The target was a rhodanese-related sulfurtransferase from Sphingobacteriaceae.

Its sequence: MESISAIELKQRISNNDSLIMIDVRDNIEFHSFNIGGIHVPLGKLENYIEDCDLDKQDEIVVICQRGLRSKTAAVILLNKGFMNVRNLSGGLLALRKASMN

The starting minibinder: MSKVIKLLKEHNVEELERIYKGVYGEEGLRELREAVKIIVKVFKNSSKEKRIRILKAMELTEEEIDKFIDDIEMVEKIAVAFLVEPVFKELNQ

Backbone model:
């Protein structure tokens, strides 16, 4: 599973890089705190992909709270033919820890 | 030998789930079991080409992929180990 570290993701967001992020947490989690991107709860991801206009070769970072649900999302995306999927290692918990310093 | 298969040689699925629950509690265990069910469902319904991609994403070697590509029961165990493995890196740091 290809991953992206919290440090690298923070840097790319700070640099205003063009990056597709998909947050697969539930509605309550996303509305309490998020870093933007596309919000698609894990259970709805397969249906979302059927109608999305994302390119199969686009770099996509999948995000959840601790990295487990986003690994599952990556499996779904890879199965649908997406070729450049990266999981945020340690999830938003790791990103928040890196940002607090 | 992949880290996933090595982990399965050292621990059965019940032990891996117990370790994960010890770190993330009952809610964590429920999330783990739901994630495993999703991976297995996707894998079971996938063509051979897509199954290879899934097993590669779980960091299996080509030899291990050839061995387990049609073994749904083993793929379920592999998914548990794949999802739990990061906990061991945290515990060993």
């Amino acid at each position: 599973m290809e991953s992206i570290s919290a440090i690298e993701l923070k840097q790319r967001i700070s640099n205003n890089d063009s990056l597709i992020m998909i947050d697969v947490r539930d509605n309550i989690e996303f509305h309490s705190f998020n870093i933007g991107g596309i919000h698609v709860p894990l259970g709805k991801l397969e249906n979302y992909i059927e109608d999305c206009d994302l390119d199969k070769q686009d770099e996509i970072v999948v995000i959840c709270q601790r990295g487990l649900r986003s690994k599952t999302a990556a499996v779904i995306l890879l199965n649908k033919g997406f070729m450049n999927v990266r999981n945020l290692s340690g999830g938003l918990l790791a990103l928040r820890k890196a940002s607090m310093n | 030998m992949s880290k996933v298969i090595k982990l399965l040689k050292e621990h059965n699925v019940e032990e891996l789930e117990r370790i994960y629950k010890g770190v993330y509690g009952e809610e964590g265990l429920r999330e783990l079991r739901e994630a495993v069910k999703i991976i297995v469902k996707v894998f079971k319904n996938s063509s051979k080409e897509k199954r290879i991609r899934i097993l590669k994403a779980m960091e299996l070697t080509e030899e291990e992929i050839d061995k387990f590509i049609d073994d749904i029961e083993m793929v379920e165990k592999i998914a548990v180990a794949f999802l739990v493995e990061p906990v061991f890196k945290e515990l060993n740091q």

Every structure and every effect on binding described here came from computational prediction, and none was measured.

The first variant put threonine in place of Ala35, which sat in the binder's third helix against the target's Thr72. The edit was predicted to destabilize the complex severely. No reliable binding pose emerged, so contacts could not explain it, but a side chain branching so near the backbone may have fitted badly there.

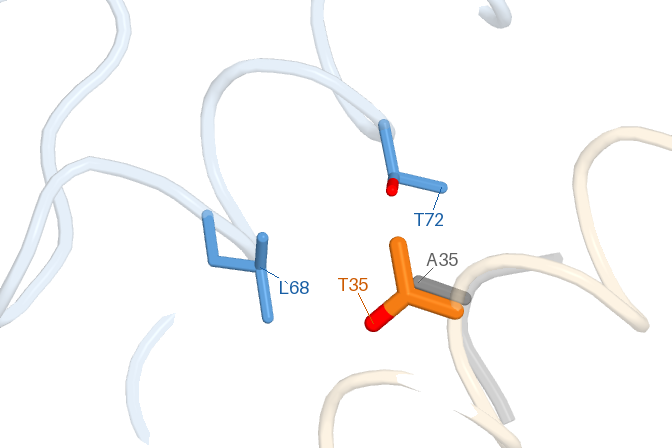
Threonine in place of Ala35 near target Leu68 and Thr72, with the old side chain gray, the new one orange and target residues blue. Only one of the repeated predictions is pictured each time, with dashes for its possible hydrogen bonds; only those that persist from model to model count as bonds in the text.

Next came tryptophan in place of Tyr20, a second-helix residue resting on the target's Leu68. The modelled association seemed to hold, and the starting design remained the incumbent. Tryptophan lay against the same leucine, suggesting that either ring could cover it.

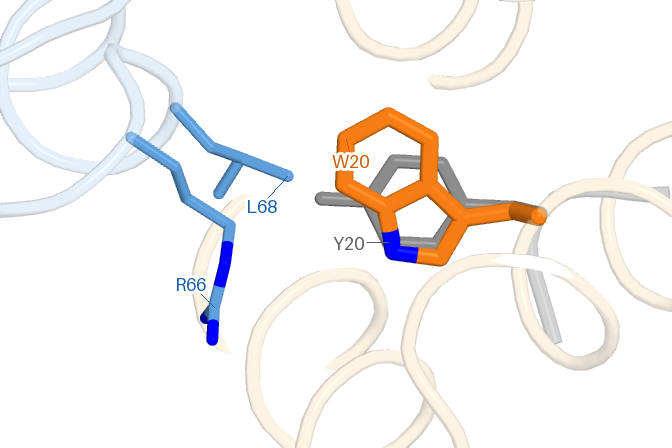
Tryptophan in place of Tyr20, with target Arg66 and Leu68.

In the sixth helix, isoleucine went in place of Leu83, which leaned on the target's Leu68 and Lys71. This form was predicted to perform worse than the incumbent. Isoleucine only grazed target Leu68 and Thr72. Since the two side chains are equal in size, shape probably mattered.

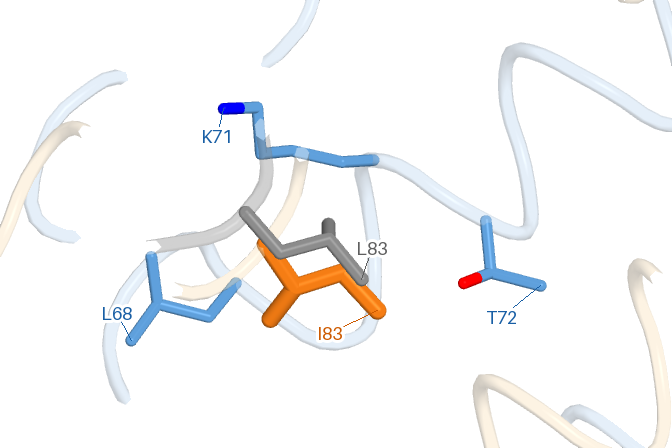
Isoleucine in place of Leu83, with target Leu68, Lys71 and Thr72.

A third-helix variant combined methionine in place of Ile38 with glutamine in place of Val42. The isoleucine had touched target Leu42, Thr72 and Ile76, and the valine target Asn79. Relative to the incumbent, the pair made a poorer predicted binder. Methionine lost target Ile76, while glutamine picked it up and hydrogen-bonded to target Glu46 and Asn79. Those bonds may not have repaid the cost of stripping water from an amide, though either edit could have been responsible.

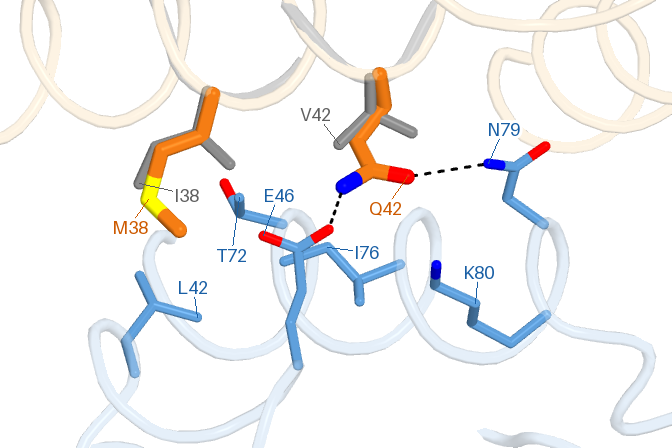
Methionine in place of Ile38 and glutamine in place of Val42, with target Leu42, Glu46, Thr72, Ile76 and Asn79.

Two residues touching the target's Leu68 then changed together, with phenylalanine in place of Tyr20 and glycine in place of Leu83. The calculation suggested poorer binding. Phenylalanine kept its contact, whereas glycine scarcely reached Leu68. Glycine, which lacks a side chain and tends to loosen helices, was the likelier cause.

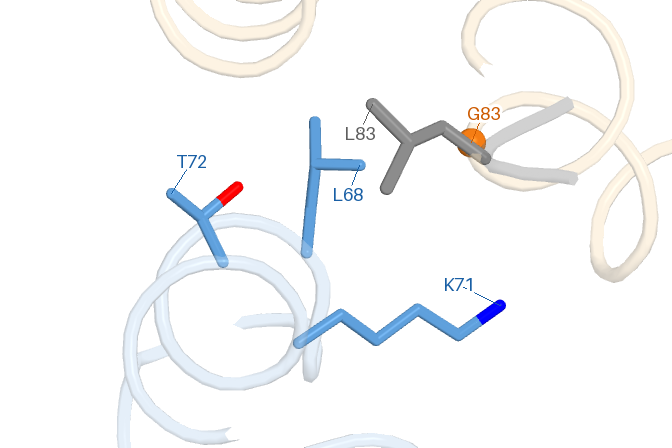
Glycine in place of Leu83, with target Leu68, Lys71 and Thr72.

Another variant put tryptophan in place of both Tyr24, which met target Arg66 from the second helix, and Leu83, beside target Leu68 and Lys71. The predicted outcome was a greatly destabilized complex. The binder could not be placed with confidence, so crowding by the two bulky rings was only a guess.

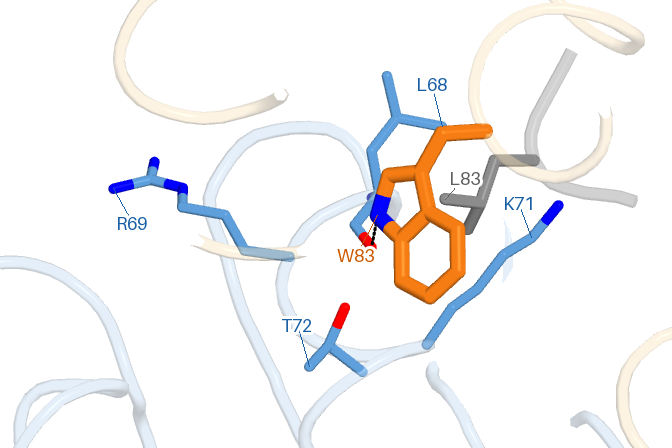
Tryptophan in place of Leu83, with target Leu68, Arg69, Lys71 and Thr72.

Back in the third helix came valine in place of Leu32 and asparagine in place of Ala35, where the old residues had touched target Leu68 and Thr72, respectively. With these edits, the modelled association seemed to improve greatly, and this variant became the incumbent. Valine hardly reached Leu68, but asparagine nestled against target Leu68, Arg69 and Thr72, hydrogen-bonding to the threonine. The binder's Glu85 gained a salt bridge to target Lys71, while its Ile38 left target Leu42. An amide paired with the threonine's hydroxyl was a plausible reason for the gain, although neither edit was tested alone.

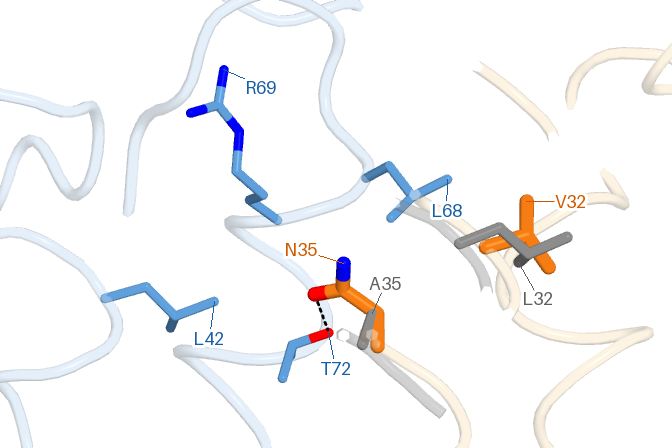
Asparagine in place of Ala35 and valine in place of Leu32, with target Leu42, Leu68, Arg69 and Thr72.

On that background, valine went in place of Ile38, which now rested only on the target's Thr72. This form was predicted to perform on a par with the incumbent and was not kept. Valine preserved the contact, so isoleucine's extra carbon apparently added little.

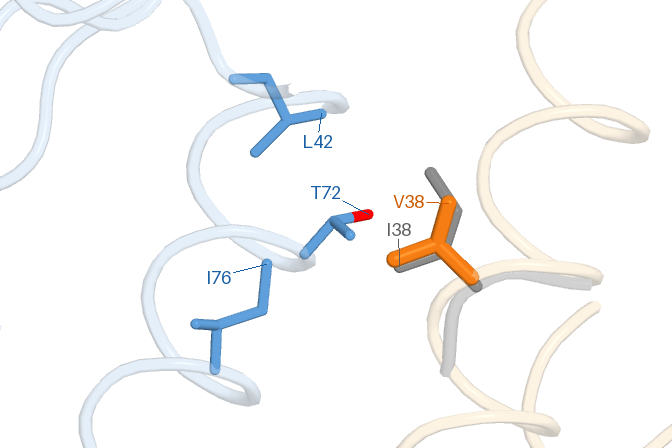
Valine in place of Ile38, with target Leu42, Thr72 and Ile76.

The next variant had aspartate in place of Gly28, a third-helix residue with no lasting target contact, and glutamine in place of Asn35, the partner of target Leu68, Arg69 and Thr72. Together they made the design a poorer predicted binder. Aspartate formed a salt bridge with target Arg66, and glutamine still hydrogen-bonded to Thr72 but no longer packed against it. Salt bridges from binder Glu31 to target Arg69 and from binder Glu85 to target Lys71 disappeared. Perhaps the longer amide or the added charge shifted its neighbours.

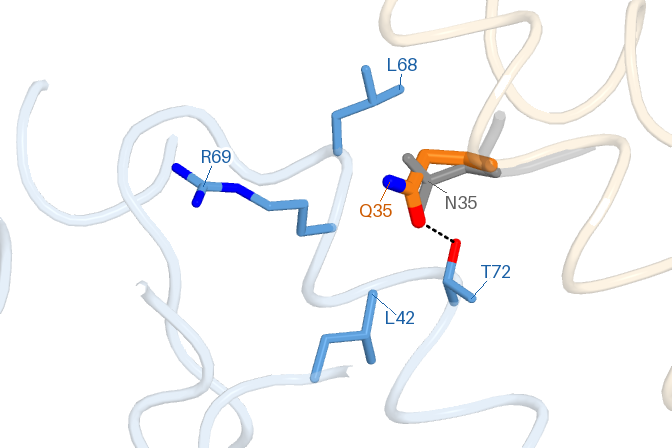
Glutamine in place of Asn35, with target Leu42, Leu68, Arg69 and Thr72.

Further along that helix, leucine went in place of Val42, which touched the target's Asn79. The calculation suggested better binding, and the edit was carried into a new incumbent. Leucine reached target Val75 and Ile76 as well as Asn79. In the binder's fourth helix, Lys50 gained a backbone hydrogen bond with Asn79, and Arg53 settled against target Leu78. The longer nonpolar side chain probably covered a greasy patch beyond valine's reach.

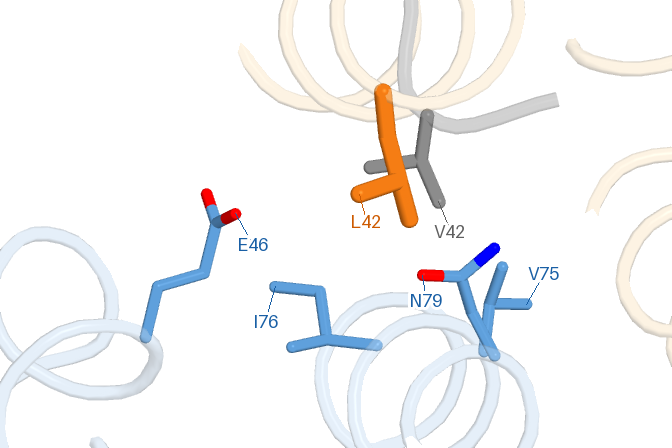
Leucine in place of Val42, with target Glu46, Val75, Ile76 and Asn79.

Then came tyrosine in place of Ile38 and, in the sixth helix, alanine in place of Phe82. In this incumbent, the isoleucine touched target Leu42 and Thr72, and the phenylalanine lay across target Met1, Lys71 and Val75. The edits were predicted to destabilize the complex sharply. Tyrosine met target Thr72 and Ile76 and hydrogen-bonded to Glu46, but alanine kept only a backbone hydrogen bond with Lys71, and polar links elsewhere broke. Losing the phenylalanine ring likely left a hollow, though tyrosine's bulk may also have hurt.

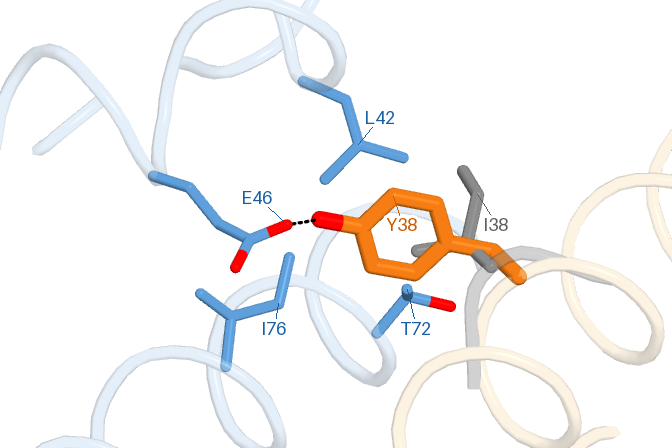
Tyrosine in place of Ile38, with target Leu42, Glu46, Thr72 and Ile76.

Tryptophan next went in place of both Asn35, hydrogen-bonded to target Thr72, and Pro86, which brushed target Lys71 from the sixth helix. The modelled association seemed to deteriorate badly. There was no trustworthy pose to inspect, but the space that held asparagine may have been too tight for a double ring.

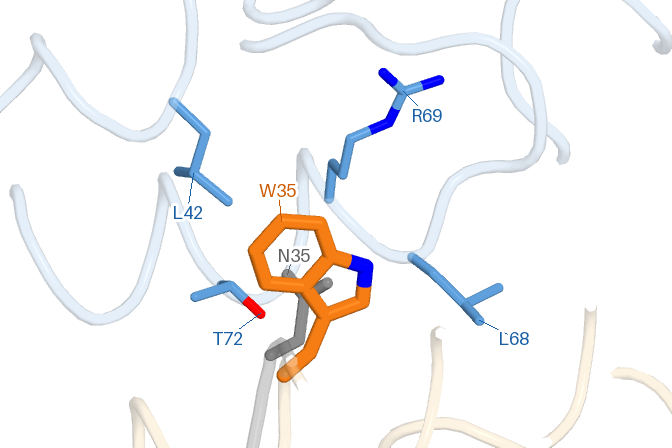
Tryptophan in place of Asn35, with target Leu42, Leu68, Arg69 and Thr72.

A single edit put glutamate in place of Tyr24, whose side chain lay against the target's Arg66. This form was predicted to perform about as well as the incumbent, which stayed. Glutamate made a salt bridge with the arginine, while binder Tyr20 lost target Leu68. The charge pair seemingly just offset the lost packing.

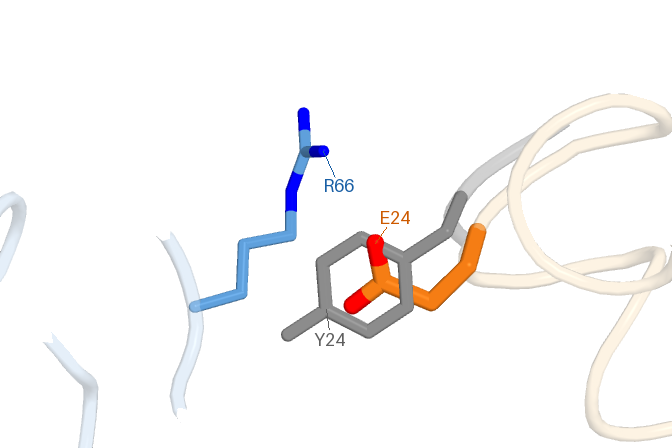
Glutamate in place of Tyr24, with target Arg66.

Another variant paired valine in place of Ser46, in a loop, with alanine in place of Lys50. Both old residues had hydrogen bonds with target Asn79, and the lysine also packed against it, close to the like charge of target Lys80. The pair made a poorer predicted binder than the incumbent. Both new residues merely skimmed Asn79, and binder Arg53 left target Leu78. Any relief from charge repulsion was apparently outweighed by the loosened hold on Asn79.

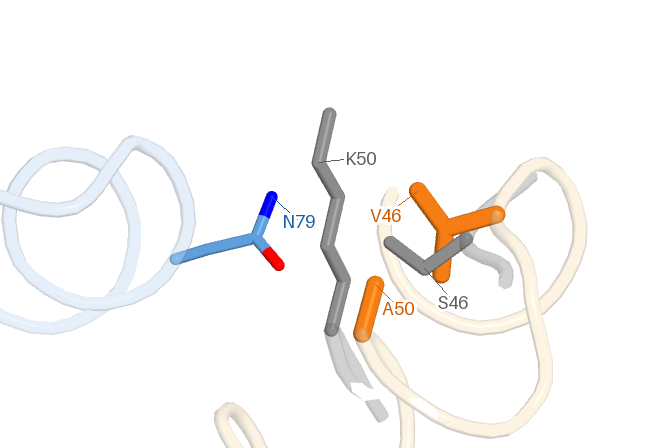
Valine in place of Ser46 and alanine in place of Lys50, with target Asn79.

In another loop, arginine went in place of Glu59, which hydrogen-bonded to the backbone of the target's Met1. The calculation suggested essentially unchanged binding, and the edit was set aside. Arginine also bonded to that backbone, which offers both donors and acceptors and so may have accepted either charge.

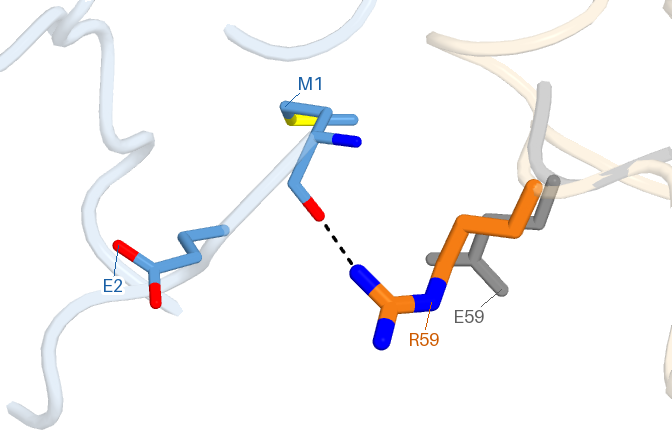
Arginine in place of Glu59, with target Met1 and Glu2.

Threonine then went in place of Glu31, a third-helix residue that formed salt bridges with target Arg66 and Arg69 and lay against Leu68 and Arg69. The edit left the complex's predicted stability about the same, and the incumbent stood. Threonine kept only the packing on Arg69. The contacts did not explain this tolerance, although salt bridges exposed to water often contribute little.

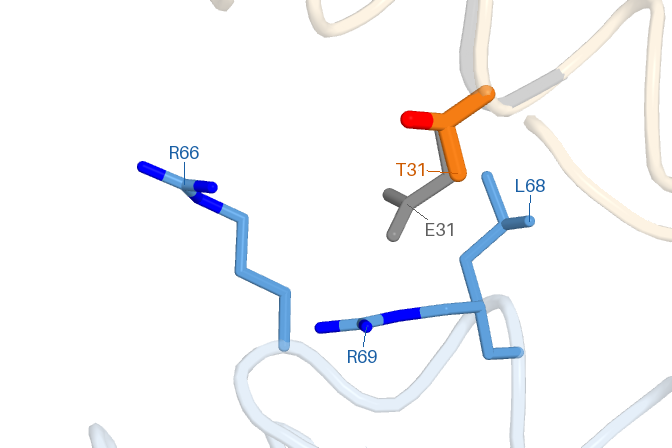
Threonine in place of Glu31, with target Arg66, Leu68 and Arg69.

Methionine in place of Asn35 came together with isoleucine in place of Ala57. The asparagine had hydrogen-bonded to target Thr72, while the fourth-helix alanine had touched target Val75 and Leu78 and shared a backbone hydrogen bond with Met1. The modelled association seemed to deteriorate. Methionine additionally reached target Leu42, and isoleucine target Asn79, but both hydrogen bonds vanished, and the binder's own Leu42 and Ser46 lost Asn79. The added bulk may have pushed the surfaces out of register.

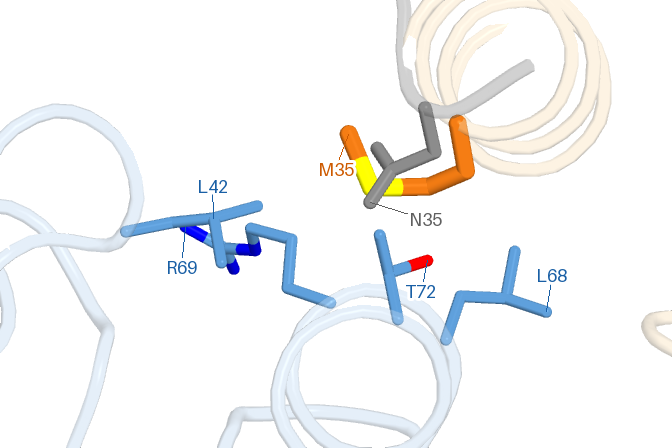
Methionine in place of Asn35, with target Leu42, Leu68, Arg69 and Thr72.

The best design overall therefore carried valine in place of Leu32, asparagine in place of Ala35 and leucine in place of Val42. It was predicted to bind far better than the start, with a confidently modelled interface.

Its sequence: MSKVIKLLKEHNVEELERIYKGVYGEEGLREVRENVKIIVKLFKNSSKEKRIRILKAMELTEEEIDKFIDDIEMVEKIAVAFLVEPVFKELNQ

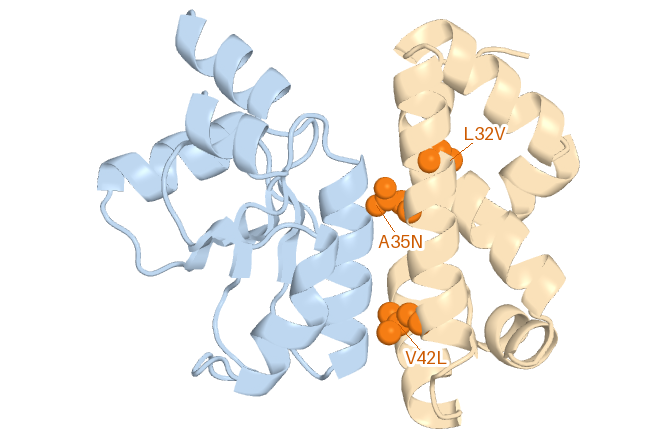
The whole final complex, with the target pale blue, the binder pale orange and the side chains that differ from the start as orange spheres.

So what did this target want? The predictions favored nonpolar cover along its helix from Leu68 to Asn79, with well-placed hydrogen bonds. On the binder, that meant asparagine at 35 facing target Thr72, accompanied by valine at 32, and leucine at 42 reaching target Val75 and Ile76. They favored keeping binder Leu83 and, on the evidence of paired edits, a compact nonpolar residue at 38, the ring of Phe82, a small Ala57, and Ser46 and Lys50 beside target Asn79. Binder positions 20, 24, 31 and 59 each tolerated a substitution. The predictions argued against threonine at 35, isoleucine at 83, combinations that put longer side chains at 35 or glycine or tryptophan at 83, and counting on a new salt bridge alone to improve a design.